# Designing a minibinder against a Granulosicoccus DUF493 domain-containing protein

Target sequence: MSQETLIDFPADIAVKAMGLNQNDFETLVTQLLEPLLGSQVATVTTLSSKGGKYLSVSVRFTATNLEQLHAIYAALRNEPRVLYTL

Starting binder, 91 residues: GSSSSSSSGRLLAEMRKEYEDGEYPYQAEARLDDKGLWLIFAERDKKVKERVQRFENKLREMVLDDIEEKGELTEETIEKVIEEIEEFFAQ

In silico complex, binder last:
Amino acid sequence: MSQETLIDFPADIAVKAMGLNQNDFETLVTQLLEPLLGSQVATVTTLSSKGGKYLSVSVRFTATNLEQLHAIYAALRNEPRVLYTL
Amino acid sequence: GSSSSSSSGRLLAEMRKEYEDGEYPYQAEARLDDKGLWLIFAERDKKVKERVQRFENKLREMVLDDIEEKGELTEETIEKVIEEIEEFFAQ
């Protein structure tokens, strides 16, 4: 198996992290990803669950290569406050 | 815990759709691992950008609400998301 993805770079994508809706969760996610975004300013949006208990943070940016995406996924996987991804 | 750490999760689906003029609106990839489903849309055509963003937000809302109701991400929720992705790809 030689390819890990068929996505052509550069690509406009959003990564999405979900966790408990606490005031600092959005900041946690954006700060976690900031060093991986390579100087660009990402577009960040949030969406809360119906009862407000959970928050989804979407970070939209231009990904330049697969290595960058893998680093982002690893960061999200290793962060205990990121409960789920989409 | 790194007992089940692997490269990038299990590939569930991928999509590359091209229009007749050689332009394609997006590429997509979905993978499943222990933290859930990783859905990536690479948007190339601004005409489809709003449709993809609306779909992504629909999925985010559905998953968030299900997790709140059930207390965790369940296989039932993952199956619903996969069905929605397949329907979106069929359009």

The site on the target includes a loop around L6, I7 and D8, a sheet carrying D12, K16, M18, L47 and S56, and a turn from S49 to K53. Beside these lie a helix bearing Y73 and R77 and the C-terminal residues Y84 to L86. The binder meets them mainly with its second and third strands, the adjoining loops and its second helix.

None of these binders has been made or assayed, so every structure and effect on binding is a prediction. Each candidate is built on the best design so far, the incumbent, and compared with it. Substitutions are always in the binder.

## 1. Positions 59 and 60

L to F at position 59 and R to Y at position 60 give a candidate that ranks far worse than the starting design. In the second helix, binder R60 lies against target K16, M18, L47 and L86 and hydrogen bonds to T45 and S56. Tyrosine keeps only the K16 and L86 contacts, while position 59 has little contact either way. A rigid ring may be unable to reach the polar groups that a flexible side chain finds, though F59 could share the blame.

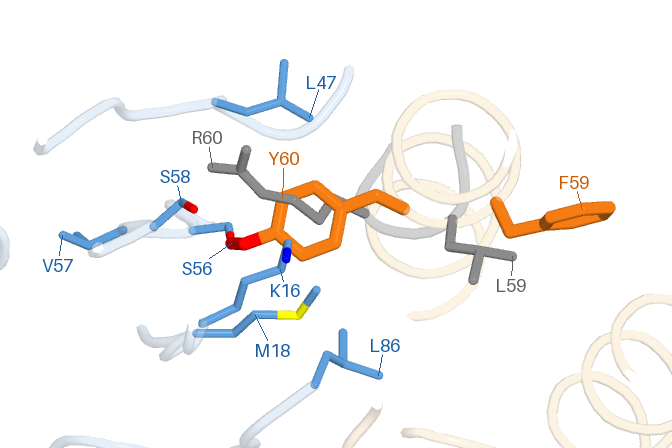
R to Y at position 60 and L to F at position 59 near target K16, L47 and S56, with old side chains gray, new ones orange and target residues blue. Throughout, dashed lines are the polar contacts of just the one model drawn; the text follows the consensus of the predictions, so the two can differ.

## 2. Positions 29, 34, 39 and 68

This candidate carries E to L at position 29, D to Q at position 34, L to V at position 39 and E to R at position 68. It scores far below the incumbent, with no reliable binding arrangement. Previously, binder E29 hydrogen bonds to target T5, D34 pairs with target R77, and the L39 backbone bonds to target K16. Binder E68 bonds to the backbone of target K50 through K53. A carboxylate suits a turn's backbone NH groups and arginine does not, but three acids disappear together, so the cause is unresolved.

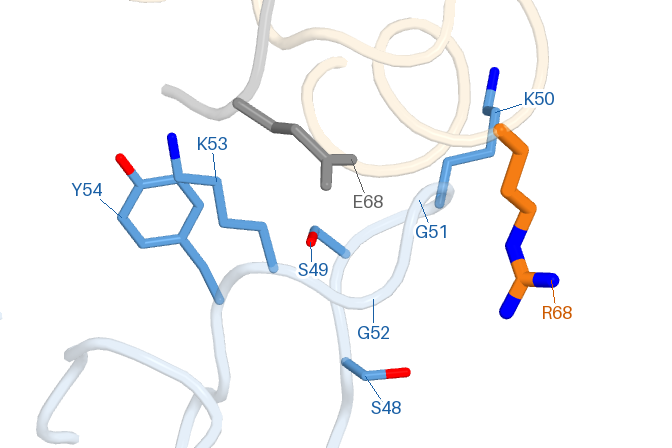
E to R at position 68, overlaid on the earlier pose, beside target S48 through Y54.

## 3. Position 43

On its own, E to I at position 43 ranks better and becomes the incumbent. The glutamate, in the third strand, forms a salt bridge with target R60. Isoleucine gives that up, but rests against target D12 and makes a backbone-to-backbone hydrogen bond with it. Beta-branched residues favor strands, and removing a negative charge near D12 may also help the chains pair.

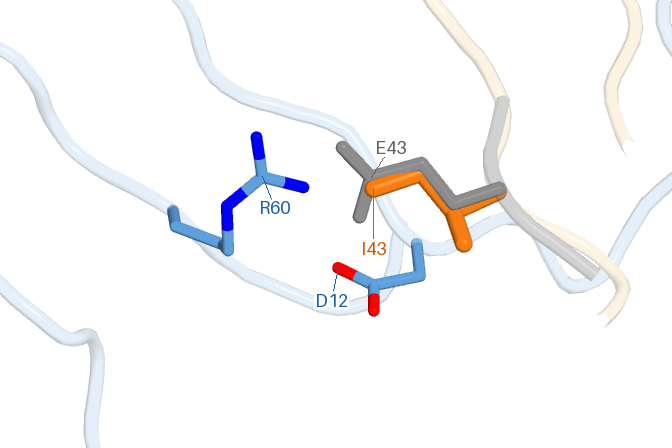
E to I at position 43, with target D12 and R60.

## 4. Positions 35, 63, 64 and 73

Combining K to L at position 35, V to A at position 63, L to F at position 64 and L to V at position 73 scores far below the incumbent. The new complex is too uncertain to interpret. In the incumbent, binder K35 hydrogen bonds to the backbone of target L76, R77, E79 and V82, which a leucine side chain cannot do. Binder V63 and L64 cover target M18, and binder L73 touches target Y84. Either the lost amine or the reshaped hydrophobic surface could be responsible.

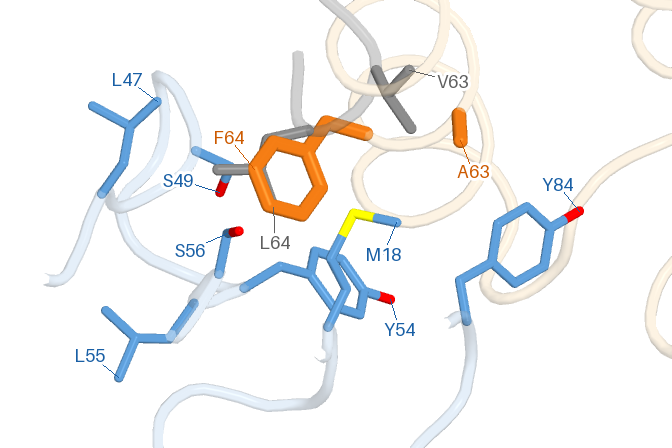
L to F at position 64 and V to A at position 63, near target M18, L47 and Y54.

## 5. Positions 27 and 64

With Q to L at position 27 and L to Y at position 64, the design ranks far worse. Binder Q27, in the second strand, hydrogen bonds to target L6 and D8, whereas leucine only leans on L6 and I7. Binder L64 nestles among target M18, L47 to S49 and Y54 to S56, but tyrosine reaches just M18, S56 and L86. The ring seems too large for that hollow, although the lost hydrogen bonds may matter as much.

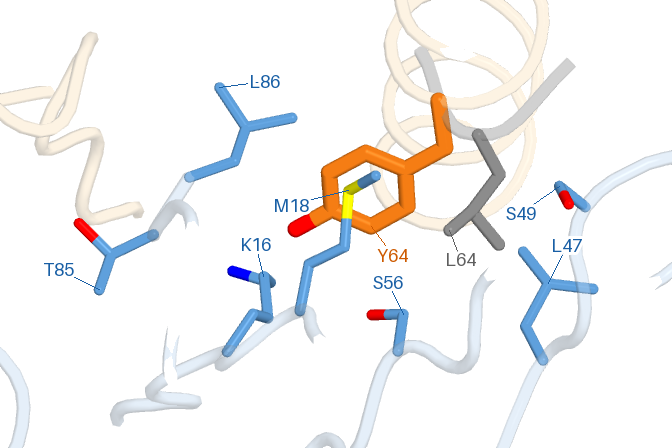
L to Y at position 64, with target M18, L47, S49, S56 and L86.

## 6. Positions 2 and 4

S to A at position 2 and S to L at position 4 score above the incumbent, and both carry forward. Neither position in the binder's N-terminal tail holds a lasting contact with the target, before or after. Elsewhere, binder L37 loses a hydrogen bond to target T85. The contacts do not explain this gain.

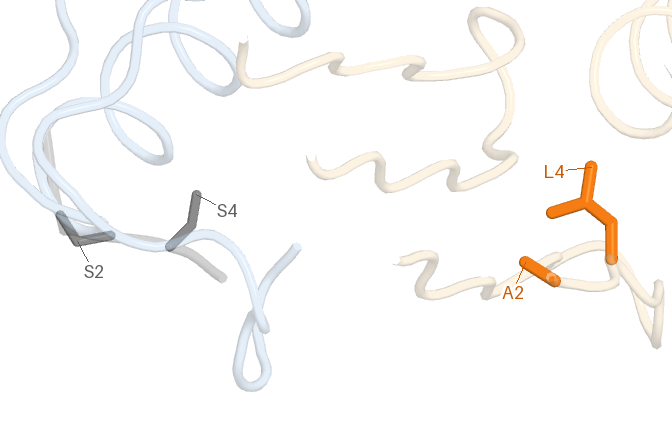
S to A at position 2 and S to L at position 4, with the old binder overlaid on the new pose and no target residue near enough to draw.

## 7. Positions 14 and 38

The candidate with E to H at position 14 and W to E at position 38 ranks better and takes over. Position 14, in the first strand, touches target L6 with either residue. In the third strand, binder E38 preserves the tryptophan's contact with target Y73 and adds a salt bridge to R77, while binder D34 loses its own bridge to that arginine. An acid held on a strand may be the better partner for R77, but the two substitutions are not separated.

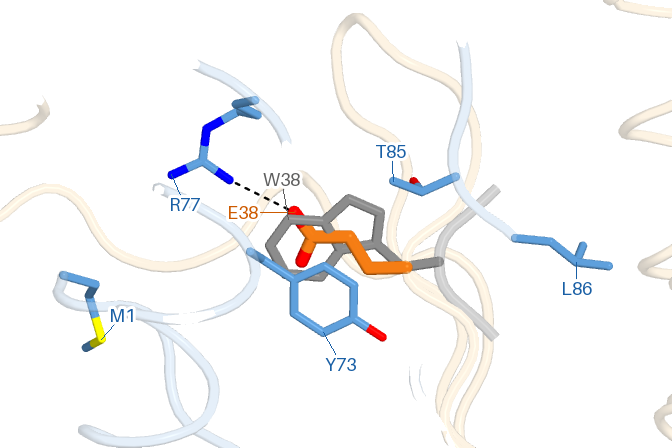
W to E at position 38, with target Y73, R77, T85 and L86.

## 8. Positions 13, 44, 60 and 85

Here the substitutions are A to L at position 13, R to Y at position 44, R to Q at position 60 and I to V at position 85. Together they score above the incumbent, and all are kept. Positions 13 and 85 have no persistent target contact. In the loop after the third strand, binder Y44 trades a salt bridge with target D8 for a bond to its backbone and contact with D8 and A11.

Binder Q60 loses the arginine's bonds to target T45, but still hydrogen bonds to S56 and lies against K16, M18 and L47. It plausibly supplies a polar group without putting positive charge beside K16, though no single substitution can take the credit.

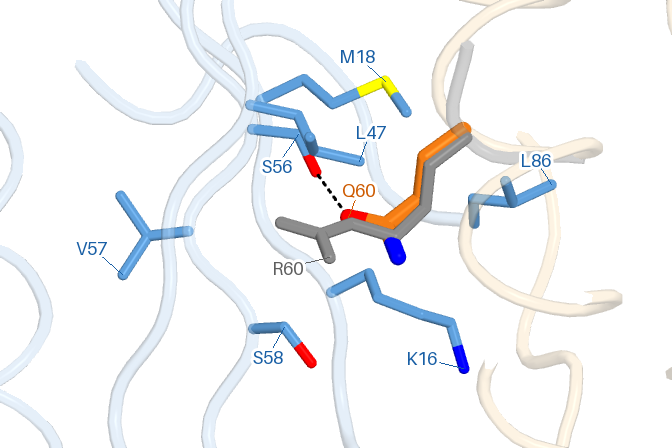
R to Q at position 60, with target K16, M18, L47 and S56.

## 9. Positions 38, 43, 44 and 60

E to W at position 38, I to E at position 43, Y to R at position 44 and Q to R at position 60 restore four starting residues. The result ranks far worse. Binder W38 touches more of the target but cannot form the R77 salt bridge. Binder E43 regains its bridge to target R60, yet sits close to the like-charged D12. Binder R44 gives up target A11, and binder R60 again sets a positive charge against target K16. Charge placement seems to matter more here than extra contact.

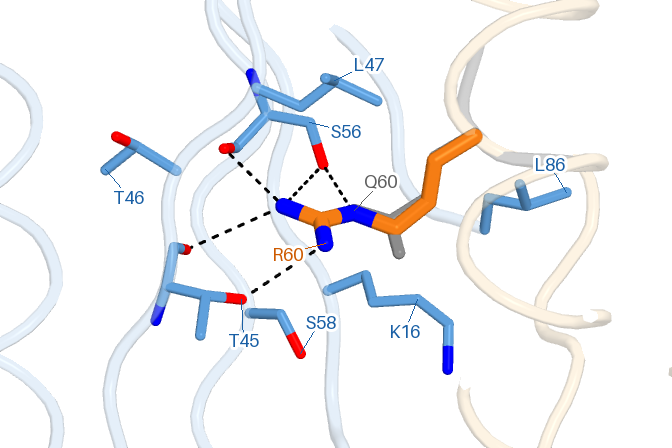
Q to R at position 60, with target K16, T45, L47 and S56.

## 10. Positions 14, 33, 36 and 39

A candidate with H to K at position 14, D to H at position 33, G to E at position 36 and L to M at position 39 scores far below the incumbent. The binder docks differently, and none of the four new residues stays in touch with the target. Binder H14's contact with target L6 is gone, as are D33's bridge to R77 and L39's contacts with K16 and L86. Glycine allows unusual backbone angles, so replacing G36 might distort the loop before the third strand, but that is only one possibility.

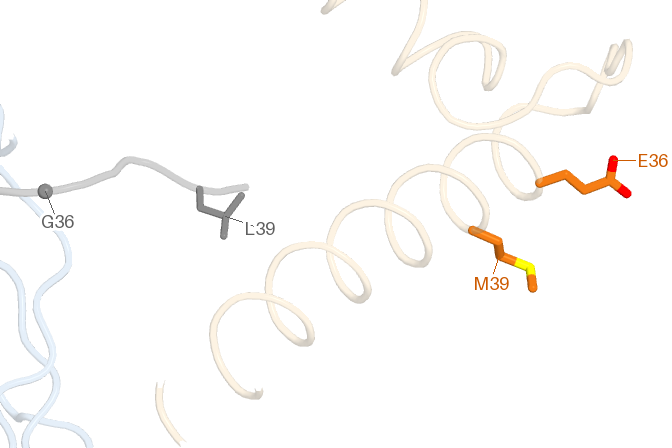
L to M at position 39 and G to E at position 36, with the old binder overlaid on the new pose and no target residue within drawing range.

## 11. Positions 40, 43, 67 and 73

I to F at position 40, I to V at position 43, I to F at position 67 and L to I at position 73 together rank worse. Binder F40 adds target I7 and L69 to the existing I13 and Y73 contacts, while F67 keeps target Y54 but swaps Y84 for L83. Binder V43 retains the backbone bond to target D12, and I73 still meets target Y84. The contacts offer no clear explanation, though the larger rings may disturb the fit.

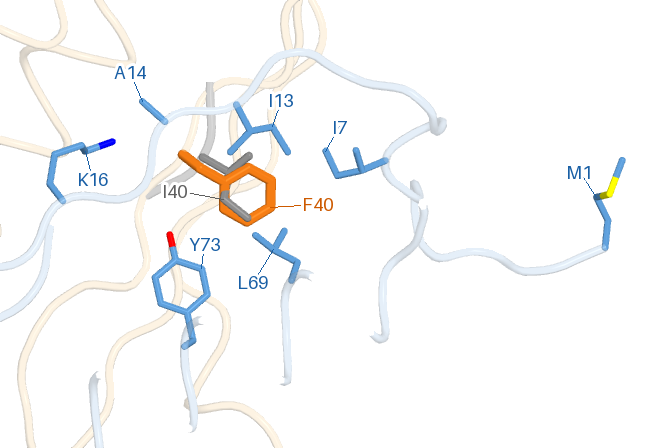
I to F at position 40, with target I7, I13, L69 and Y73.

## 12. Positions 29, 38, 39 and 64

This candidate has E to R at position 29, E to R at position 38, L to H at position 39 and L to A at position 64. It scores far below the incumbent and finds no dependable placement. Binder E29 had engaged target T5 to I7, and L39 had rested on target L86. An arginine at 38 would face target R77 with like charge, and alanine at 64 would leave the hollow by target M18 underfilled. Any of these could contribute.

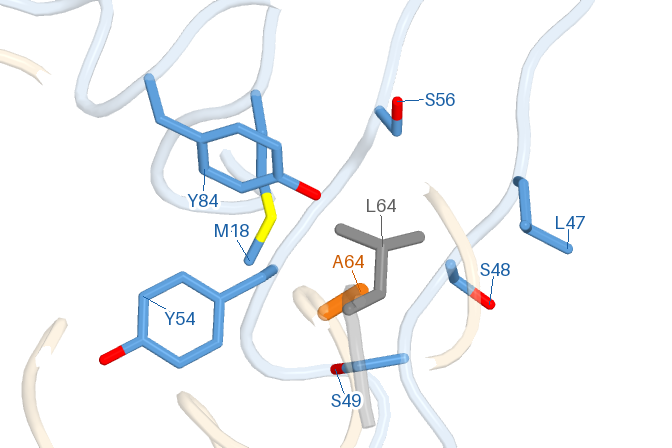
L to A at position 64, with target M18, L47, Y54 and S56.

## 13. Positions 36 and 43

G to D at position 36 with I to R at position 43 ranks far worse, and the binder's position becomes uncertain. In the incumbent, binder G36 only grazes target T85, while I43 pairs with the target D12 backbone. Arginine might seem a natural partner for D12, but target R60 is also nearby. That repulsion or the loss of the loop glycine could explain the drop.

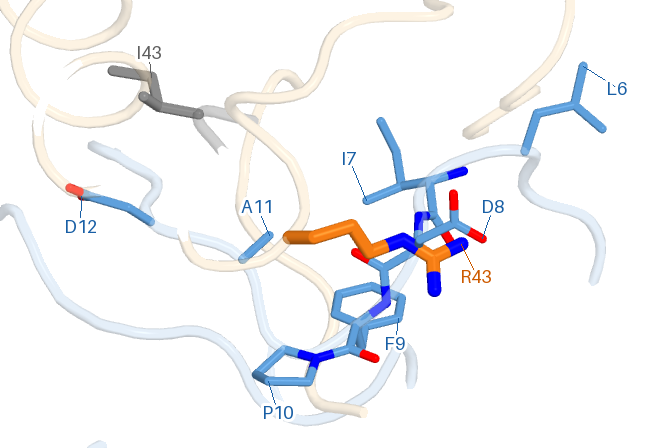
I to R at position 43, overlaid on the earlier pose, beside target L6 through D12.

## 14. Positions 14 and 27

Pairing H to S at position 14 with Q to P at position 27 scores far below the incumbent, leaving no trustworthy model of the complex. Binder H14 and Q27 both engage target L6, and Q27 also touches I7. Serine has less reach, while proline loses the side-chain amide and tends to disrupt strands. The hold on the target's N-terminal loop probably suffers.

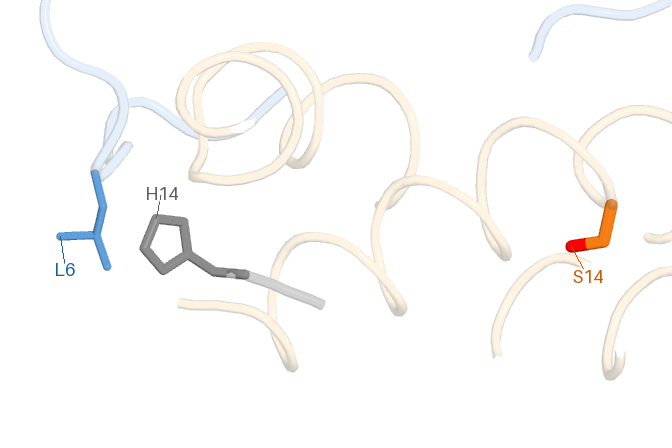
H to S at position 14, overlaid on the earlier pose, next to target L6.

## 15. Positions 38 and 43

With E to W at position 38 and I to P at position 43, the candidate ranks worse. Binder W38 contacts target Y73, L76 and T85 but forfeits the R77 salt bridge. Binder P43 has no backbone NH to donate, and the hydrogen bond with target D12 disappears. Both losses fit the earlier results, though their shares are unknown.

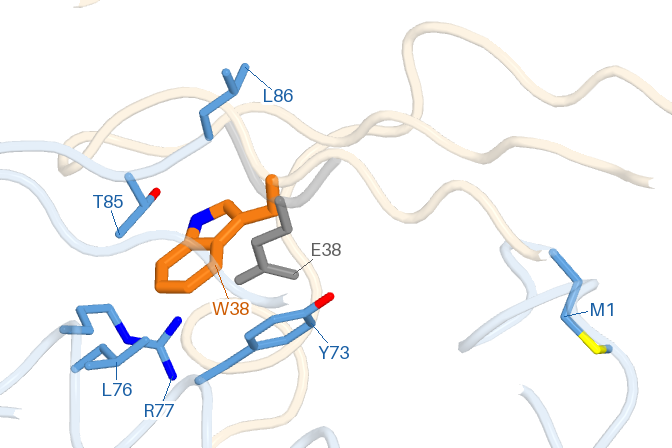
E to W at position 38, with target Y73, L76, R77 and T85.

## 16. Positions 29, 34, 59 and 61

E to K at position 29, D to Q at position 34, L to P at position 59 and E to D at position 61 score far below the incumbent. No convincing docking emerges. Binder E29 had hydrogen bonded to target T5 and L6, while the other three had little or no contact. The charge reversal may undo those bonds, and proline may kink the second helix.

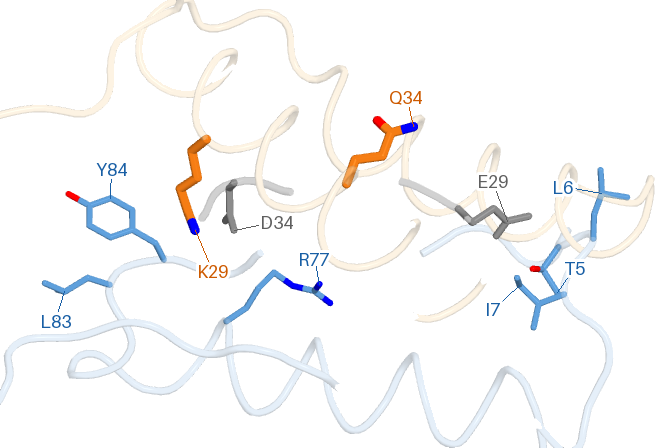
E to K at position 29 and D to Q at position 34, overlaid on the earlier pose, with target T5, L6, I7 and R77.

## The best design

Candidate 8, which includes the substitutions from candidates 3, 6 and 7, ranks far better than the start, and its interface is predicted with confidence.

Final sequence: GASLSSSSGRLLLHMRKEYEDGEYPYQAEARLDDKGLELIFAIYDKKVKERVQRFENKLQEMVLDDIEEKGELTEETIEKVIEEVEEFFAQ

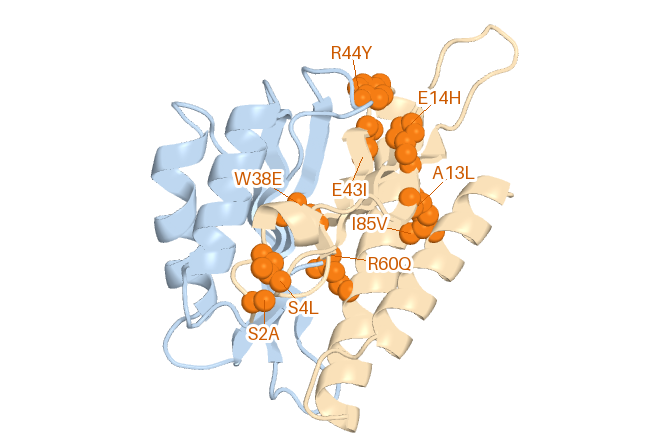
The final complex, with the target pale blue, the binder pale orange and side chains that differ from the start as orange spheres.

## What this target wants

Along the binder's third strand, the predictions favor an acid at 38 facing target R77, aliphatic residues at 39 and 40, and isoleucine at 43 pairing with target D12. Beside that strand they favor K35 bonding to the target backbone, D33 near target R77, and Y44 against target D8 and A11. Binder H14, Q27 and E29 hold the target's N-terminal loop.

On the second helix, the favored pattern is a neutral polar residue at 60, aliphatic residues at 63, 64 and 67, and glutamate at 68 for the target's S49 to K53 turn.

The predictions argue against like charges near target D12 or R77, aromatic rings at binder positions 60 and 64, proline in the contacting strands or helix, and replacing G36. Only the glutamate-to-isoleucine change at 43 is tested alone, so the other preferences remain inferences from contacts and combined substitutions.